Residue replacements in a minibinder against phosphoribosylpyrophosphate synthetase

The target is phosphoribosylpyrophosphate synthetase from Bacteroidota, possibly a single domain of it.

Target sequence: MTLNGYDTLVEASNDLRKRGFTARYELKGNKLENIETHKTYQPEDLQIVEYHRFEGKSNPADSAIIFALEMIGEEEKGTVIMNYSSEVNMDLFAFMDKVRIKPSVSD

Starting binder sequence: SEEPLRMVELLVDMGLVMYPKANDESLEVFAKYLENYVKKLGPKQRKKVLAYLKRMAREARRKAKTEEEKEKLERLLEVFERIEELLQ

Predicted complex (target, then binder):
Amino acid sequence: MTLNGYDTLVEASNDLRKRGFTARYELKGNKLENIETHKTYQPEDLQIVEYHRFEGKSNPADSAIIFALEMIGEEEKGTVIMNYSSEVNMDLFAFMDKVRIKPSVSD
Amino acid sequence: SEEPLRMVELLVDMGLVMYPKANDESLEVFAKYLENYVKKLGPKQRKKVLAYLKRMAREARRKAKTEEEKEKLERLLEVFERIEELLQ
Repeated sequence: MTLNGYDTLVEASNDLRKRGFTARYELKGNKLENIETHKTYQPEDLQIVEYHRFEGKSNPADSAIIFALEMIGEEEKGTVIMNYSSEVNMDLFAFMDKVRIKPSVSD
Repeated sequence: SEEPLRMVELLVDMGLVMYPKANDESLEVFAKYLENYVKKLGPKQRKKVLAYLKRMAREARRKAKTEEEKEKLERLLEVFERIEELLQ
């Protein structure tokens, strides 16, 4: 089940940035790196606040997931994107499998 | 708790993005992660996951374009079938 209220990845990214998820992360080896500060994080440093999957209506290559992440114990928030058929997707999968999903209000 | 359900949903969503480059070893790792969380689900949650898997398989089949994509998709869907058997 997705929580996707956005039409496109760009819309989601823009809105998440307005909501304070301003850091951008990329997987480097087995750690997640803030691409602006070059700080790295382990899965236990983070929580998934929400994610949105885009199915690529006409072209599956437009499929992606954007994750909104919060740093545990710090104010930093940001996003990481998993793109369709990326070569690093298995490494990103292994990383994200270890990241806890933040409890929702409806739980 | 709701954590196993949310992880199952996330793992399924990640599988739907990653499958074109997955090999057999990667798919087996993926399947084992799914199996671990699925075993923690209650009956109501199992129904939700079962319905989601069936819907996503149907939608993914409609969208796969190349023969390579269709072949890789069927490999992912074999994993989904294993999970569906565990859910029933």

All structures and binding outcomes here are computed predictions, with no experimental measurements behind them.

Trial 1. Applied to the starting binder, Glu3Val is predicted to strongly disfavor binding. Glu3, in the binder's first helix, only grazes target Arg100 and Ile101, yet with valine no reliable complex emerges. Such light contacts don't explain so large a loss, though valine's poor fit to helices may contribute. The starting design remains the parent sequence, against which the next trial is judged.

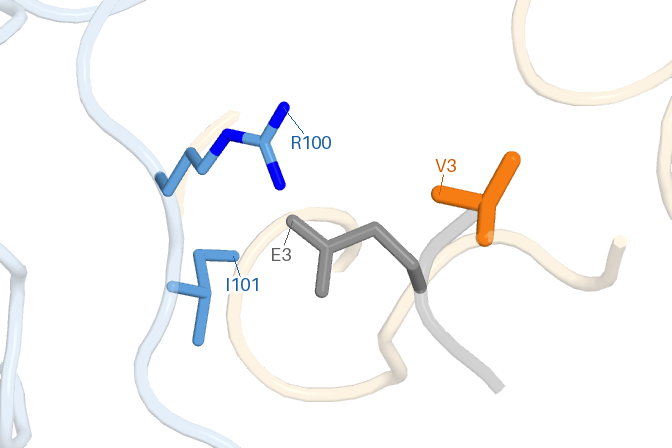
Glu3Val laid onto the earlier pose near target Arg100 and Ile101, with the old side chain gray, the new one orange and target residues blue. Dashes in these pictures mark polar contacts in a single prediction; only those that persist from model to model count as bonds in the text.

Trial 2. For Asp13Glu/Tyr37His, the predicted call is much better. In the first helix, Glu13 keeps aspartate's salt bridge to target Arg53 and its packing against Tyr51, but drops the hydrogen bond to that tyrosine. In the second helix, Tyr37 hardly reaches target Asp97, whereas His37 hydrogen-bonds to it. Contacts elsewhere also rearrange, so this trial cannot credit either replacement alone. Both enter the parent sequence.

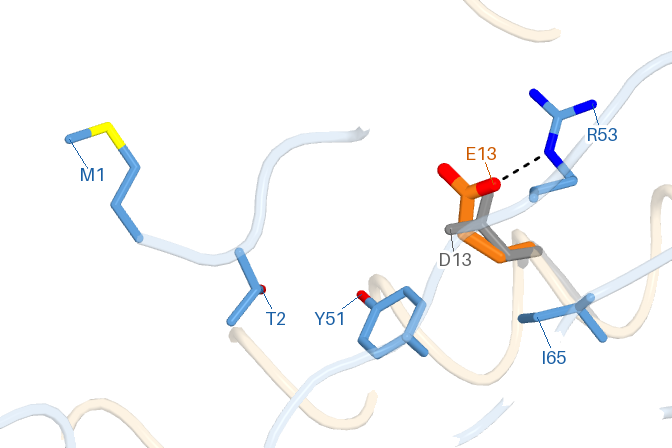
Asp13Glu, with target residues including Tyr51, Arg53 and Ile65.

Trial 3. Glu3Gln, placed in the parent sequence, appears favorable to predicted binding. Where glutamate makes only glancing contact, Gln3 settles against target Arg100 and Ile101 and hydrogen-bonds to the Ile101 backbone. The amide has similar reach but can donate a hydrogen bond and carries no charge, which plausibly suits this loop. Gln3 is carried forward.

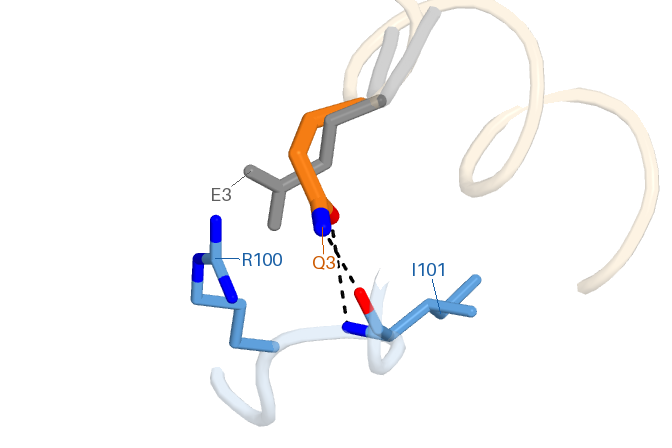
Glu3Gln beside target Arg100 and Ile101.

Trial 4. Carrying Leu10Gln, the binder is predicted to bind far worse than the parent sequence. Leu10, in the first helix, lies against target Tyr51, Phe67 and Ile101; with glutamine, the binder finds no dependable placement. A polar amide is probably a poor partner for this hydrophobic patch. Leu10 stays.

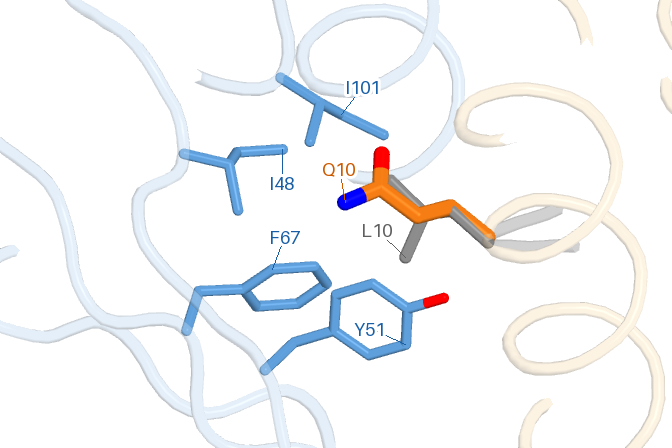
Leu10Gln laid onto the earlier pose, among target Ile48, Tyr51, Phe67 and Ile101.

Trial 5. Applied to the parent sequence, Gln3Met/Leu10Tyr strongly disfavors binding in the prediction. The binder docks differently. Met3 leaves Gln3's site and takes over Leu10's partners, target Tyr51, Phe67 and Ile101, while Tyr10 moves to target Ile65, Met82, Tyr84 and Phe93. Tyrosine may be too bulky for the original site, but Gln3's hydrogen bond is also gone, so the cause is unresolved. Neither replacement is kept.

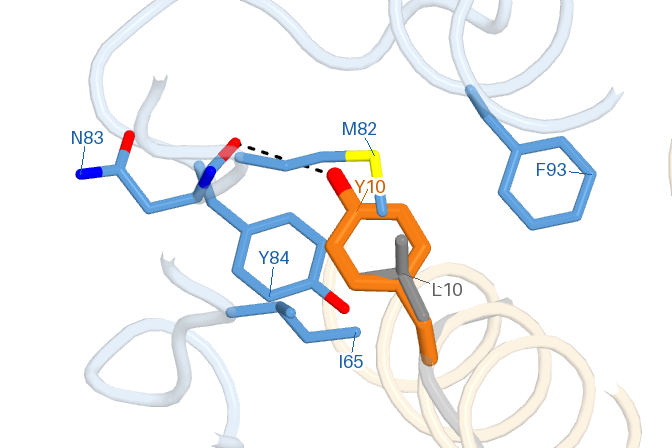
Leu10Tyr, with the old binder laid onto the new pose, near target Ile65, Met82, Tyr84 and Phe93.

Trial 6. Leu10Met/Tyr33Phe gets a computed call of much worse, with no trustworthy docking. Flexible methionine replaces the branched leucine on the hydrophobic patch, and phenylalanine removes the hydroxyl from Tyr33, which rests on target Phe93, Ala94 and Asp97 from the second helix. Both look conservative, and either could be responsible. The parent sequence stands.

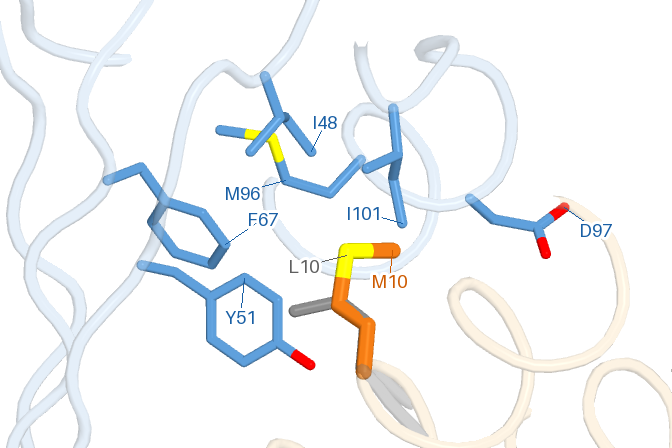
Leu10Met laid onto the earlier pose, with target residues including Tyr51, Phe67 and Ile101.

Trial 7. It seems that Arg6Ile/Ala64Ile is highly unfavorable to predicted binding. Arg6, in the first helix, lies against target Ile101 and forms a salt bridge with Asp107; Ile6 instead meets target Tyr51. The binder shifts, pulling its Leu10 off target Phe67 and Ile101. Binder loop position 64 makes no consistent contact either way, so losing arginine is the likelier cause, though an effect of Ile64 on the fold is possible. Both are dropped.

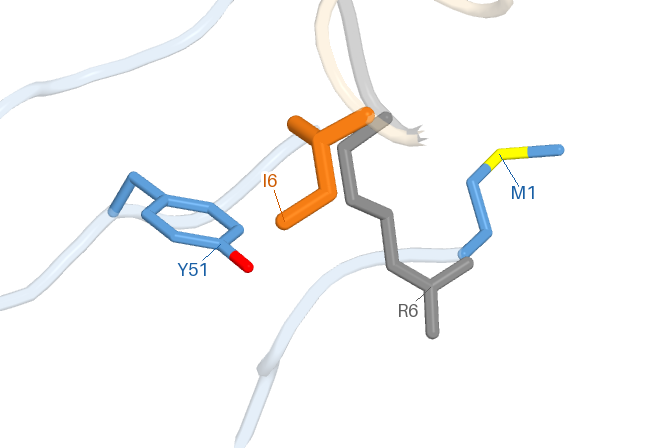
Arg6Ile, with the old binder laid onto the new pose, near target Met1 and Tyr51.

Trial 8. With Lys63Arg, the binder is expected to bind much like the parent sequence. In the third helix, either residue forms a salt bridge with target Glu55. Arginine adds a hydrogen bond to the target's Gly56 backbone without evident benefit, suggesting that either cation serves. Lys63 stays.

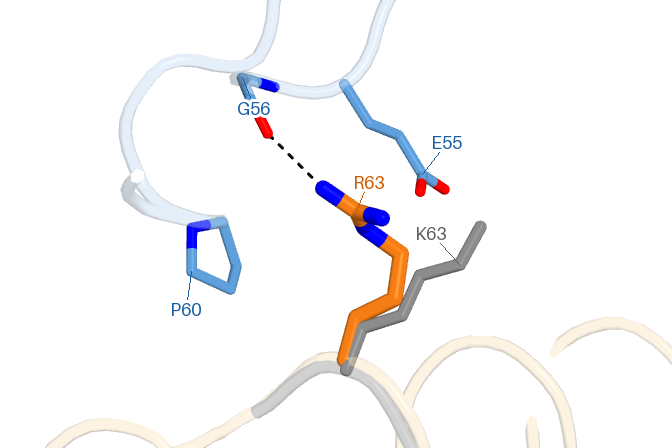
Lys63Arg near target Glu55, Gly56 and Pro60.

Trial 9. Applied to the parent sequence, Leu16Tyr is predicted to be binding-neutral. Both side chains lean on target Arg53 from the first helix. An aromatic ring can pair well with arginine, but here it gains no new partner and apparently offers nothing over leucine. Leu16 is retained.

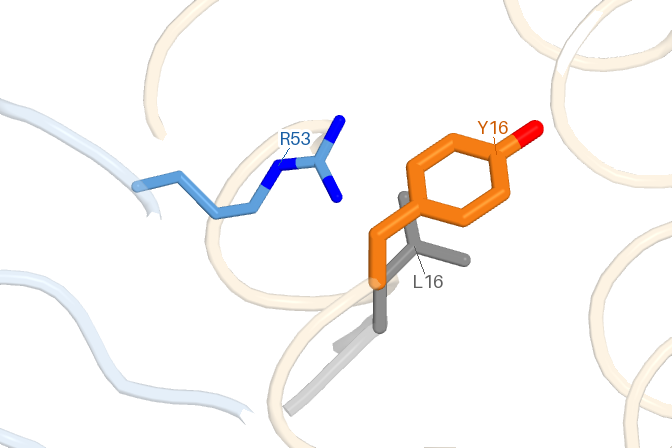
Leu16Tyr beside target Arg53.

Trial 10. For Gln3Asn/Arg6Val, the modelled call is much worse. Asn3, a methylene shorter than glutamine, loses steady contact with the target, including the hydrogen bond to the Ile101 backbone. Val6 still touches target Ile101 but cannot form arginine's salt bridge with Asp107. Both losses loosen the same end of the first helix, and their shares cannot be separated. Neither replacement is adopted.

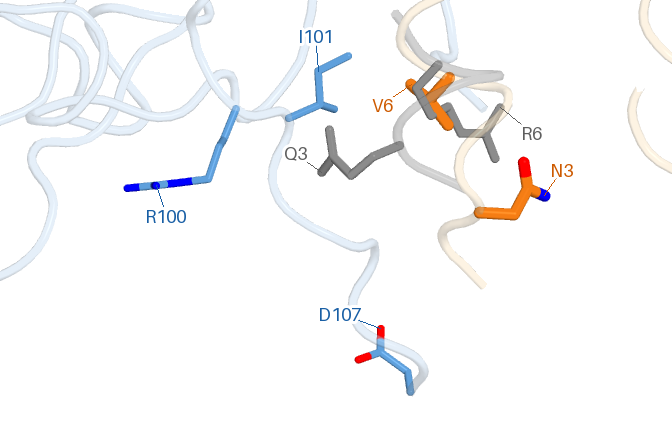
Gln3Asn/Arg6Val with target Arg100, Ile101 and Asp107.

Trial 11. Tyr33Lys, placed in the parent sequence, seems inconsequential for predicted binding. Lysine gives up tyrosine's contact with target Ala94, stays against Phe93 and gains a salt bridge with Asp97, perhaps an even trade. The hydroxyl is dispensable here, which hints that Leu10Met drives the loss in trial 6 without proving it. Tyr33 stays.

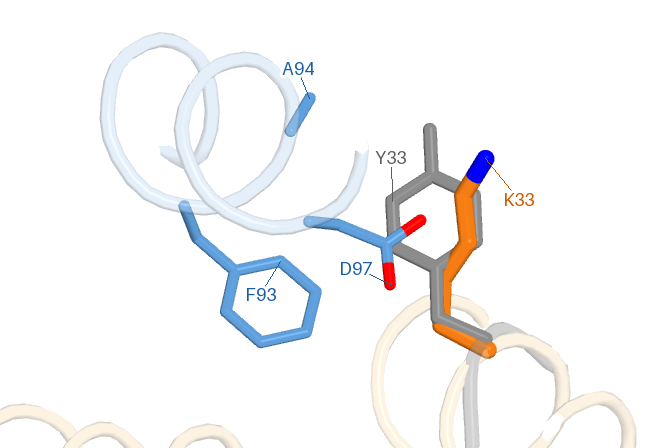
Tyr33Lys against target Phe93, Ala94 and Asp97.

Trial 12. Carrying the reversion Glu13Asp, the binder is computed to bind about as well as the parent sequence. Aspartate regains the hydrogen bond to target Tyr51, and both acids pair with Arg53. Their equivalence suggests that Tyr37His supplies most of the gain in trial 2, although the background now includes Gln3. Glu13 remains.

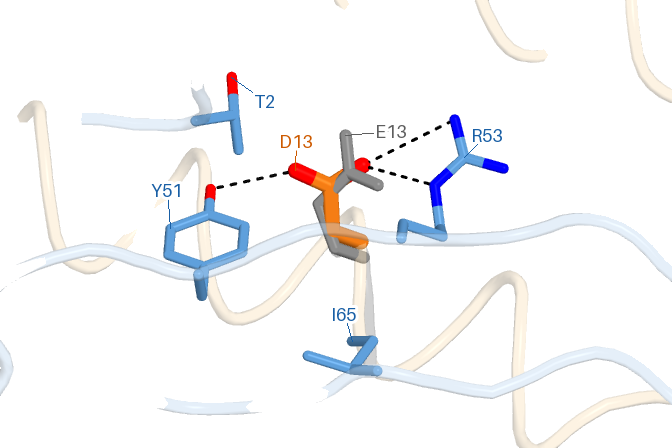
Glu13Asp with target Thr2, Tyr51, Arg53 and Ile65.

Trial 13. Applied to the parent sequence, Gln3Trp/Val29Phe is predicted to disfavor binding heavily. Trp3 still covers target Arg100 and Ile101 but lacks glutamine's backbone hydrogen bond. In the second helix, Phe29 touches target Met90 as valine does. Binder Glu13, Met14 and Leu16 lose packing against target Tyr51, Met96 and Arg53, respectively, despite gains elsewhere, so one or both large rings may disturb the helices' seating. The pair is discarded.

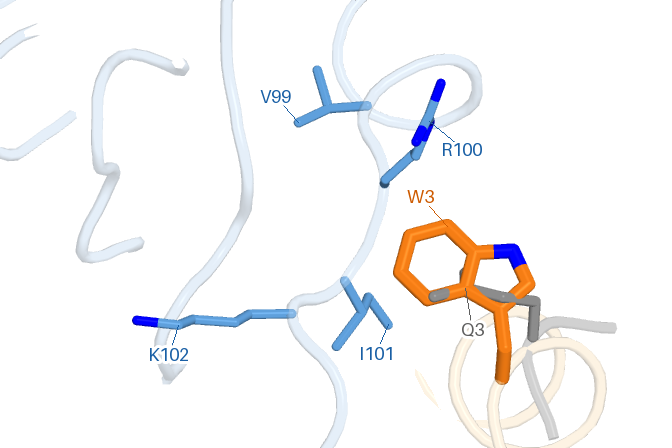
Gln3Trp beside target Val99, Arg100, Ile101 and Lys102.

Trial 14. For Met7Lys, the predicted call is better. Met7, in the first helix, simply rests against target Asp97 and Ile101. Lys7 keeps the Ile101 contact and hydrogen-bonds to the backbone of target Met96, Asp97 and Val99, where a helix ends. Exposed carbonyls at a helix's C-terminus welcome a positive charge, which probably explains the gain. Binder Val17 and Met18 also pick up contact with target Tyr84. Lys7 joins the parent sequence.

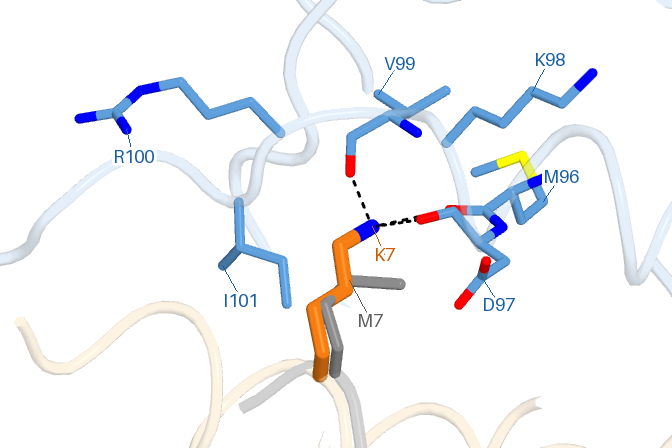
Met7Lys with target residues including Met96, Asp97, Val99 and Ile101.

Trial 15. It appears that Lys21Tyr makes little difference to predicted binding. Lys21, in the loop after the binder's first helix, lies along target Tyr84, Ser86 and Glu87 and hydrogen-bonds to the Ser85 backbone. Tyr21 trades that bond and the Glu87 contact for packing on target Ala61 and Ser85 and a backbone-to-backbone hydrogen bond with Val88. Positive charge seems unnecessary here. Lys21 is kept.

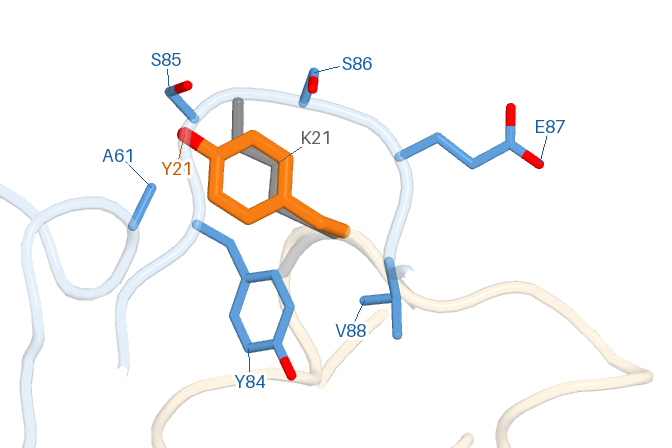
Lys21Tyr near target Ala61 and the stretch from Tyr84 to Val88.

Trial 16. Carrying Lys21Arg, the binder is predicted to bind like the parent sequence. Arginine follows the same target loop, from Tyr84 to Glu87, and likewise exchanges the Ser85 hydrogen bond for a backbone one with Val88. This loop apparently accommodates varied long side chains. Lys21 stays.

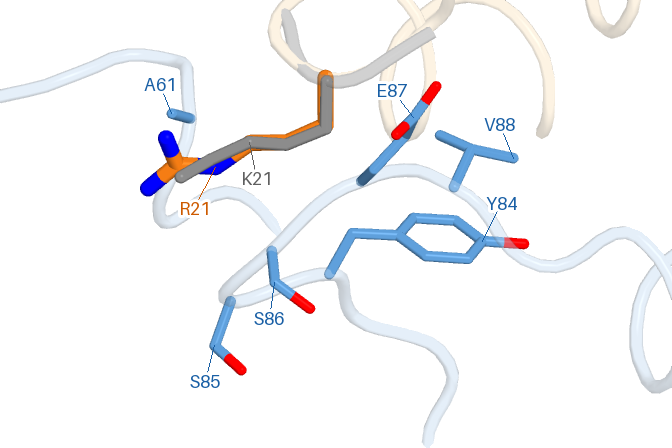
Lys21Arg near target Ala61 and the stretch from Tyr84 to Val88.

The best design overall comes from trial 14 and carries Glu3Gln/Met7Lys/Asp13Glu/Tyr37His. It is predicted to bind far better than the start, with a confidently modelled interface.

Final binder sequence: SEQPLRKVELLVEMGLVMYPKANDESLEVFAKYLENHVKKLGPKQRKKVLAYLKRMAREARRKAKTEEEKEKLERLLEVFERIEELLQ

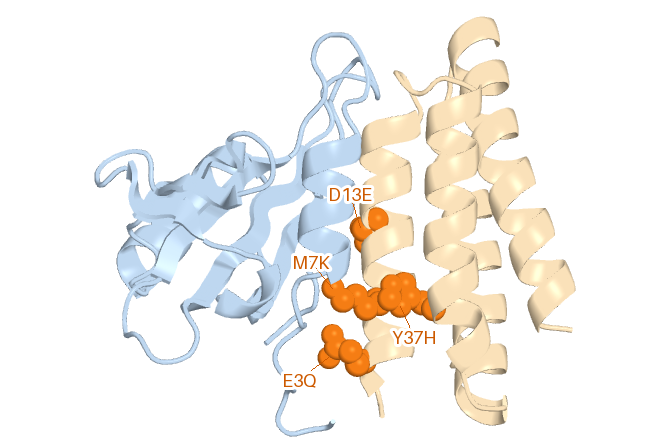
The whole final complex, with the target pale blue, the binder pale orange and side chains that differ from the start as orange spheres.

Against this target, the predictions favor a helix with a hydrophobic center and well-placed polar groups around it. Binder Leu10 covers target Tyr51, Phe67 and Ile101. Binder Leu11, Met14, Val17, Met18 and Phe30, all untested, extend the nonpolar contact over target Ile65, Met82, Tyr84 and Phe93.

Around that center, the predictions favor binder Gln3 for the target's Ile101 backbone, Lys7 for the backbone around Met96 to Val99, and probably His37 for Asp97 and Arg6 for Asp107. Either acid at binder position 13 serves target Arg53, and binder positions 16, 21, 33 and 63 tolerate the alternatives tried. The clearest things to avoid are valine at position 3 and glutamine at position 10. Other departures from Gln3, Leu10 or Arg6 also look risky, though that evidence comes from paired replacements.